# Nanobody variants against a DUF5615 domain-containing protein

Target, a DUF5615 domain-containing protein: MMRFLADENFNNEILRGLRRRVPDIDLTRIQDTELAGKPDTLILEWVAQHNYIVLSHDVNTMRGYFYERLNAELPVPGLFLVHEIKSVGAVIETLELIVLASDDTDWIGEIRYLPF

Starting nanobody, numbered sequentially along the chain: EVQLVESGGGLVQPGGSLRLSCAASGRTFDIVAMAWYRQAPGKGRELVAGIVADYLTRYADSVKGRFTISRDNAKNTLYLQMNSLRPEDTAVYYCAAVGYGNLRGPVWPAGNFDYWGQGTLVTVSS

The predicted pose of the binder on its target:
């Protein structure tokens, strides 16, 4: 089952819409965990070990950390990046279809920009 | 109320290429996922490739890198480009589809598809 960890500043309208469409979704916000306030590098290590897909608006910083881990041959998580000006409805629809049509191993080590 | 009609099958030599088409008609705008299945003599029906919307794709391991699924929503047509064909690709190829309201994860078991075509035969032989 796919598991998502939303970055602290991720748009809550997207999260609410996704929960409405997929009520059983495993979706957690960083601020609701012991990861709140931890450095992004430590967060990425933890989510890679637990097969979380990270949802973030922080395109430049998160992408940089992802590639640093890849170049160091460390485990990398799935990372879905959403530019803040993109349609909320399109992002929610894309995430719903991803959840229904794929599994947790399909996205390990992948960076994807949403909506598709 | 959706009808699916496959075409493009035929006889081809190993290493050759074929492109299969599946034309969908009827109440097609609810269709969100389509797939190609195949059935060789004496075997069960197996997923070859699937597509959700026009961007989420899945391939059987045996065809990855050789086959490409695509969908033209404007024409309501599903395609399968088959390259580097092998004798083990010999089968009847079926087009399948399911509407958005019935899409469930995991989506790819054949039983989750509501609509099926009659099939098109692909034979890969010298």
């Amino acid at each position: 089952m796919m598991r998502f960890l939303a970055d602290e500043n991720f748009n809550n309208e997207i999260l609410r819409g996704l929960r409405r469409r997929v009520p059983d979704i495993d979706l957690t916000r960083i601020q609701d965990t012991e990861l709140a306030g931890k450095p992004d590098t430590l967060i990425l290590e933890w989510v890679a070990q637990h097969n979380y897909i990270v949802l973030s608006h922080d395109v430049n910083t998160m992408r940089g950390y992802f590639y640093e881990r890849l170049n160091a041959e460390l485990p990398v998580p799935g990372l879905f990046l959403v530019h803040e000006i993109k349609s909320v409805g399109a992002v929610i629809e894309t995430l719903e279809l991803i959840v229904l049509a794929s599994d947790d191993t399909d996205w390990i080590g992948e960076i994807r920009y949403l909506p598709f | 109320e959706v009808q699916l009609v496959e075409s493009g099958g035929g006889l081809v030599q190993p290493g050759g290429s074929l492109r299969l088409s599946c034309a969908a008609s009827g109440r097609t705008f609810d269709i969100v996922a389509m797939a190609w299945y195949r059935q060789a003599p004496g075997k069960g029906r197996e997923l070859v490739a699937g597509i959700v919307a026009d961007y989420l794709t899945r391939y059987a391991d045996s065809v990855k890198g050789r086959f490409t699924i695509s969908r033209d929503n404007a024409k309501n047509t599903l395609y399968l480009q088959m390259n580097s064909l092998r004798p083990e690709d010999t089968a009847v190829y079926y087009c399948a589809a399911v509407g958005y309201g019935n899409l469930r994860g995991p989506v790819w078991p054949a039983g989750n598809f509501d609509y099926w075509g009659q099939g098109t035969l692909v034979t890969v032989s010298s």

All structures and changes in binding described here are computed predictions, not measurements.

Round 1. Y55->T, in the binder's CDR2, leaves predicted affinity about the same. The tyrosine ring rests against target F116, whereas the shorter threonine only grazes it. Giving up most of that contact has no evident cost here, and the starting design stays in place.

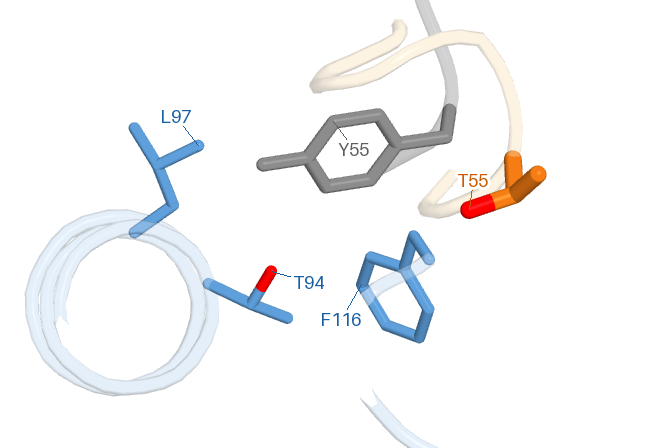
Y55->T beside target T94, L97 and F116, with the old side chain gray, the new one orange and the target's residues blue. In every panel, a dashed line is a polar contact in that particular model; some don't hold up in repeat predictions, and the text doesn't count them.

Round 2. Y100->V and L103->W, both in CDR3, have a strongly negative predicted effect and are dropped. Before the change, Y100 hydrogen-bonds to target E96 and leans on target L97, while binder L103 meets target L100. The variant cannot be placed reliably on the target. Either the lost hydroxyl and ring or the bulky new indole could be responsible.

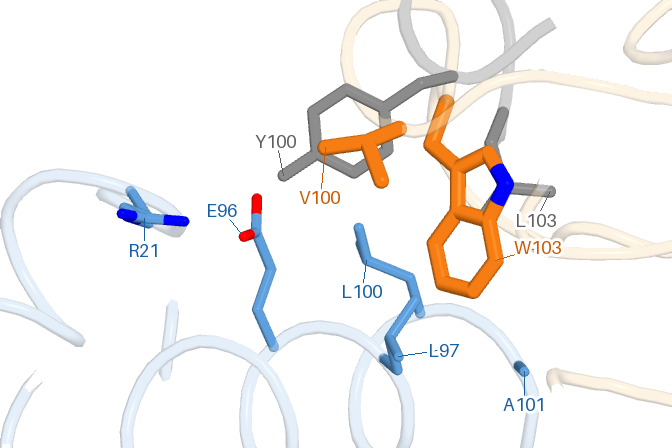
Y100->V and L103->W with target R21, E96, L97, L100 and A101.

Round 3. With Y55->G, predicted affinity is far lower than for the starting design. Glycine leaves no side chain to meet target F116, and no dependable binding arrangement emerges. Since threonine is tolerated with little contact, added flexibility in CDR2 may matter more than the missing ring.

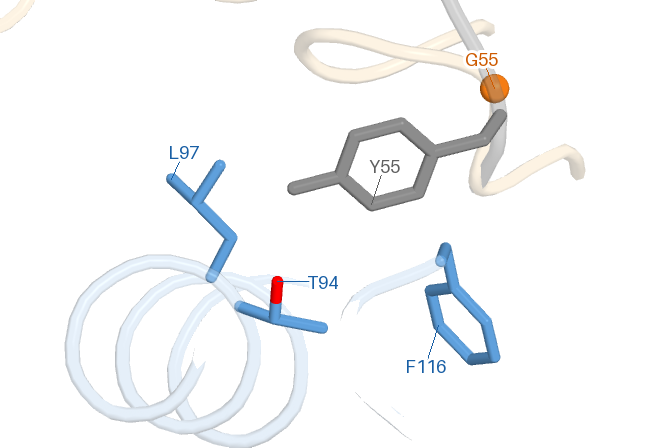
Y55->G laid onto the earlier design's pose, near target T94, L97 and F116.

Round 4. A53->R in CDR2 and Y100->R in CDR3 together raise predicted affinity, making this the best design so far. Where A53 hardly reaches target L97, R53 forms a salt bridge with target E93. R100 trades the tyrosine's hydrogen bond and packing for salt bridges to target E93 and E96, although it lies near the like charge of target R21. Binder V52 also loses contact with target A101. Positive charge plausibly suits this acidic stretch of helix, but the round cannot credit either arginine individually.

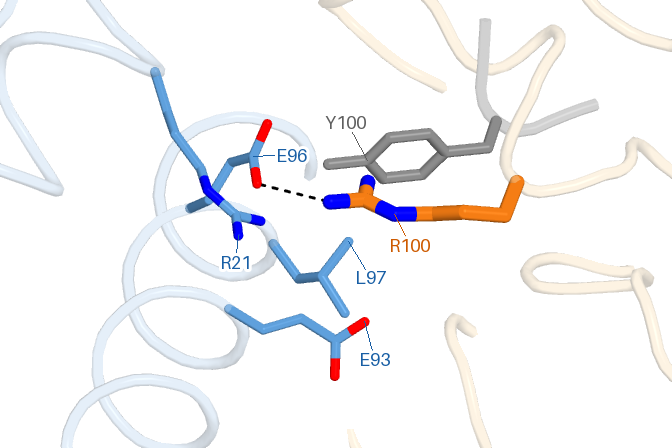
Y100->R among target R21, E93, E96 and L97.

Round 5. Y55->L with R100->H is inferior by the score to the round 4 design, and neither mutation is kept. Leucine still touches target F116, while histidine lies against target L97 without the salt bridges to E93 and E96. Binder L56 also shifts from target L97 and I98 to A101 and S102. The lost charge pairing is a likely contributor, though the two mutations are not separated.

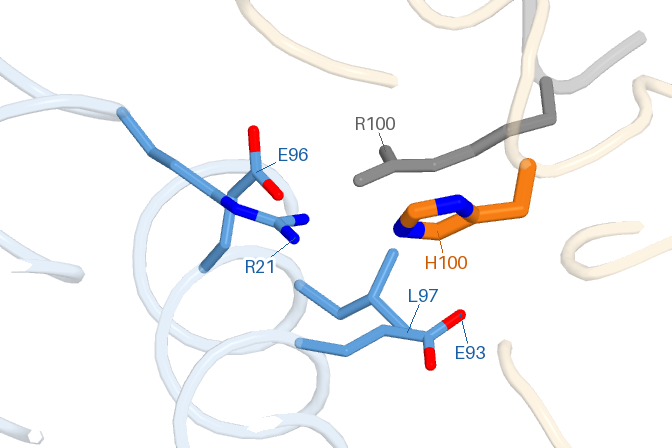
R100->H with target R21, E93, E96 and L97.

Round 6. The predicted effect of R100->L alone is negative, so arginine stays. The salt bridges to target E93 and E96 disappear, and leucine finds no lasting contact in their place. Removing the repulsion from target R21 apparently does not compensate, which suggests that this charged patch favors a side chain able to make polar bonds with it.

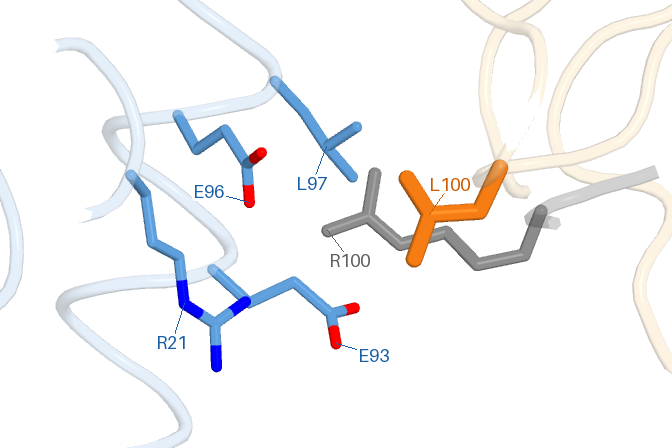
R100->L beside target R21, E93, E96 and L97.

Round 7. W108->L, in CDR3, gives much lower predicted affinity and is discarded. Tryptophan sits against target A101 and hydrogen-bonds to its backbone; with leucine, the binder's placement becomes uncertain. Leucine is hydrophobic too, but it has neither the indole NH donor nor the broad ring, and either may be needed.

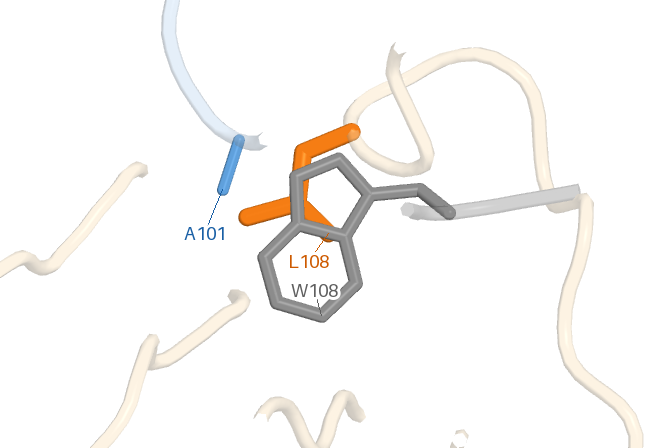
W108->L next to target A101.

Round 8. Y55->R is far inferior by the score to the best design so far. The ring that meets target F116 gives way to a long, charged chain, and the complex has no trustworthy predicted geometry. A charge may be poorly accommodated beside this hydrophobic residue. Y55 is retained.

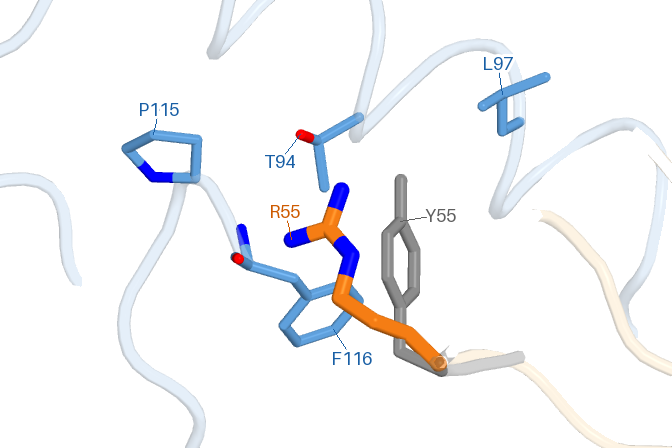
Y55->R laid onto the earlier design's pose, with target T94, L97, P115 and F116.

Round 9. Y55->W in CDR2 and V107->F in CDR3 have a roughly neutral predicted effect and are not carried forward. W55 extends beyond target F116 to T94, L97 and I98. F107 keeps valine's backbone hydrogen bond to target L100 and its contacts with L100 and A101, and adds target L97. However, binder L56 loses target L97 and I98, and binder R58 loses its salt bridge to target D103. The larger rings seem to gain contacts at their neighbors' expense.

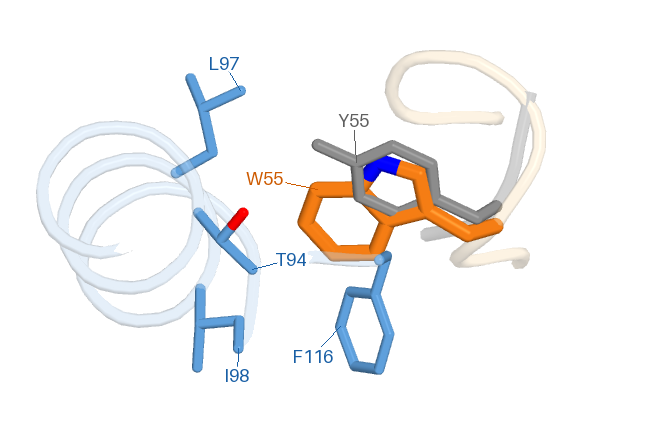
Y55->W with target T94, L97, I98 and F116.

Round 10. Predicted affinity is far lower after R58->H in CDR2, so the round 4 design stands. Arginine pairs with D103 in a target loop, while the histidine variant yields no convincing bound structure. Shorter and mostly uncharged at neutral pH, histidine probably cannot sustain that salt bridge.

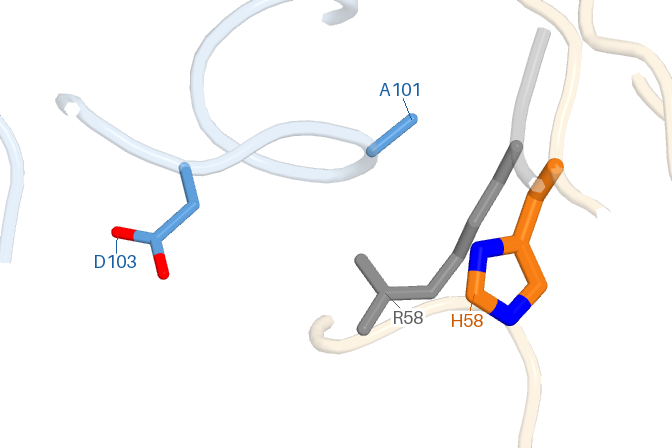
R58->H near target A101 and D103.

Round 11. G105->Y, in CDR3, has a positive predicted effect and joins R53 and R100 in the best design so far. Glycine only brushes target L100. Tyrosine lies against both L100 and M1 of the target and hydrogen-bonds to the M1 backbone. The gain belongs to this single mutation, and likely comes from covering more surface while preserving existing contacts.

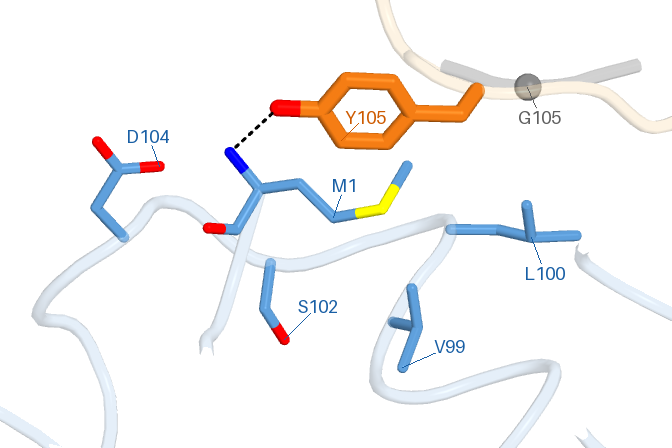
G105->Y with target M1, V99, L100, S102 and D104.

Round 12. Against the round 11 design, Y55->V is far inferior by the score and is set aside. Valine still contacts target F116, while binder L56 loses target L97. That same loss accompanies the tolerated threonine in round 1, so the contacts do not explain the size of this drop.

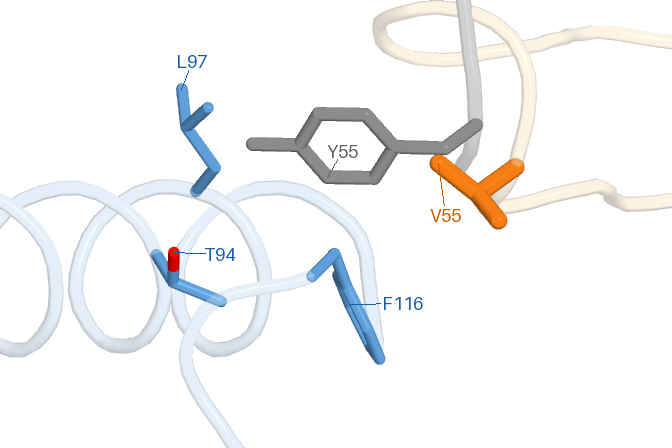
Y55->V beside target T94, L97 and F116.

Round 13. Combining Y105->W with W108->I lowers predicted affinity sharply, and both are rejected. The original residues hydrogen-bond to the target backbone, at M1 and A101 respectively, and the variant has no well-defined position on the target. The result for leucine in round 7 suggests that losing W108 could be enough, leaving the effect of tryptophan at 105 unknown.

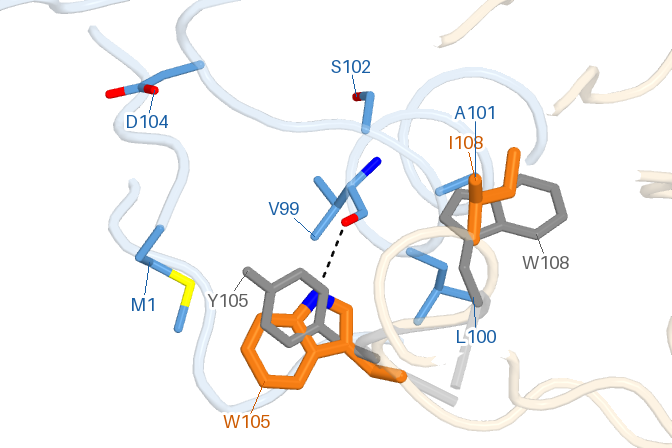
Y105->W and W108->I with target M1, V99, L100, A101, S102 and D104.

Round 14. L56->I, in CDR2, is about level by the score, and leucine is kept. L56 nestles against target L97, I98, W107 and F116, whereas isoleucine reaches only L97 and I98. Contact with target W107 and F116 from this position therefore seems to add little.

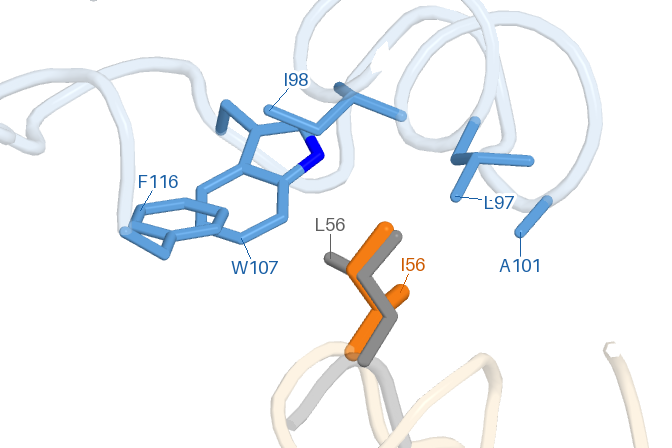
L56->I among target L97, I98, A101, W107 and F116.

Round 15. For Y55->D, the predicted effect is strongly negative, so tyrosine remains. Aspartate still touches target F116, but over in CDR3, V107 loses its backbone hydrogen bond to target L100 and W108 no longer rests on target A101. A charge against a hydrophobic surface may be unsettling the wider interface.

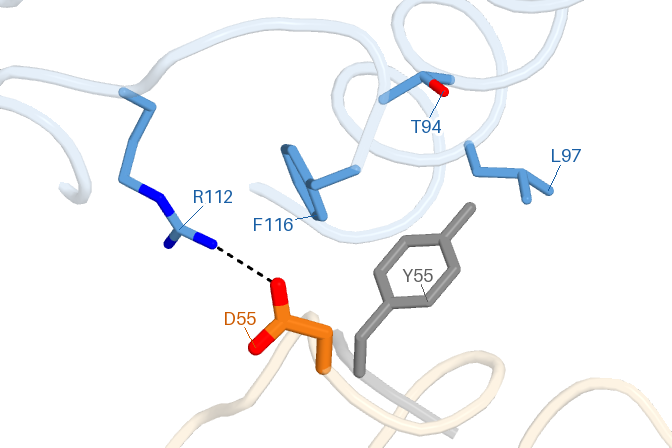
Y55->D with target T94, L97, R112 and F116.

Round 16. R100->Y, which restores the starting residue, is superior by the score to the round 11 design and is kept. Arginine forms salt bridges to target E93 and E96 but sits close to the positive target R21. Tyrosine hydrogen-bonds to both R21 and E96 and lays its ring against target E96 and L97, plausibly turning a repulsion into a favorable contact. This points to R53 as the source of the gain in round 4, although A53->R is never tried alone and Y105 has since been added.

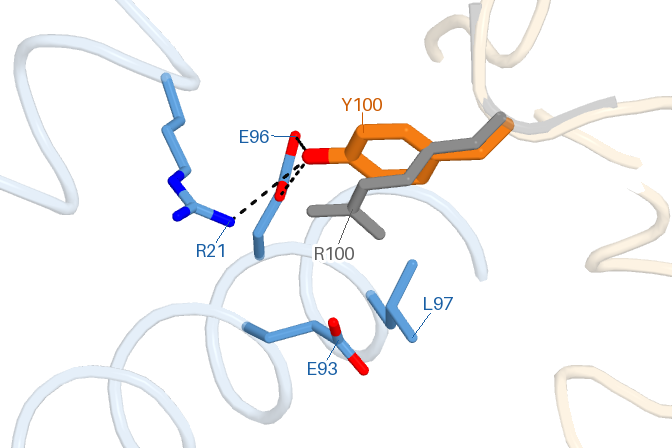
R100->Y with target R21, E93, E96 and L97.

The best design overall is that of round 16: EVQLVESGGGLVQPGGSLRLSCAASGRTFDIVAMAWYRQAPGKGRELVAGIVRDYLTRYADSVKGRFTISRDNAKNTLYLQMNSLRPEDTAVYYCAAVGYGNLRYPVWPAGNFDYWGQGTLVTVSS

It differs from the start by A53->R and G105->Y. Its predicted affinity is far higher than the start's, and its interface is modelled with moderate confidence.

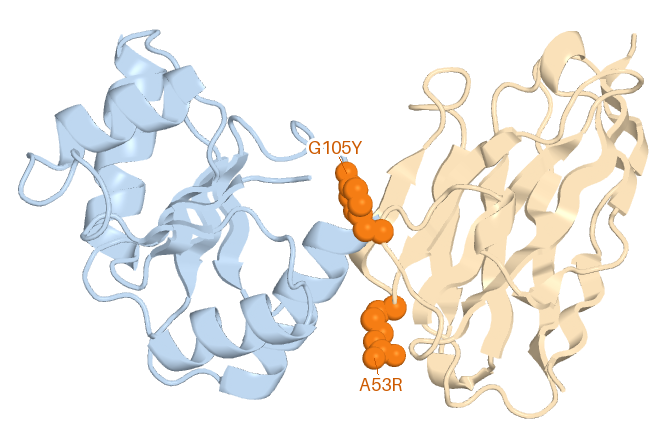
The whole final complex, with the target pale blue, the binder pale orange and the side chains that differ from the start as orange spheres.

The predictions favor a binder that covers the hydrophobic face of the target helix at L97, I98, L100 and A101 and makes polar bonds around it. In CDR2, that means arginine at 53 for target E93, arginine at 58 for target D103 and D106, and leucine or isoleucine at 56. In CDR3, they favor tyrosine at 100 to link target R21 and E96, tyrosine at 105 to reach target M1 and L100, and tryptophan at 108 to bond with the backbone of target A101. Binder V32, V52, L103 and V107 complete the hydrophobic cover, though none is varied alone.

At binder position 55, beside target F116, the predictions support keeping tyrosine. Threonine is tolerated, as is tryptophan alongside F107, but glycine, valine, arginine and aspartate are all best avoided. The predictions also disfavor histidine at 58, aliphatic replacements for W108, and side chains at 100 that make no polar bond to the target. Extra bulk offers no predicted benefit where it costs neighboring residues their contacts.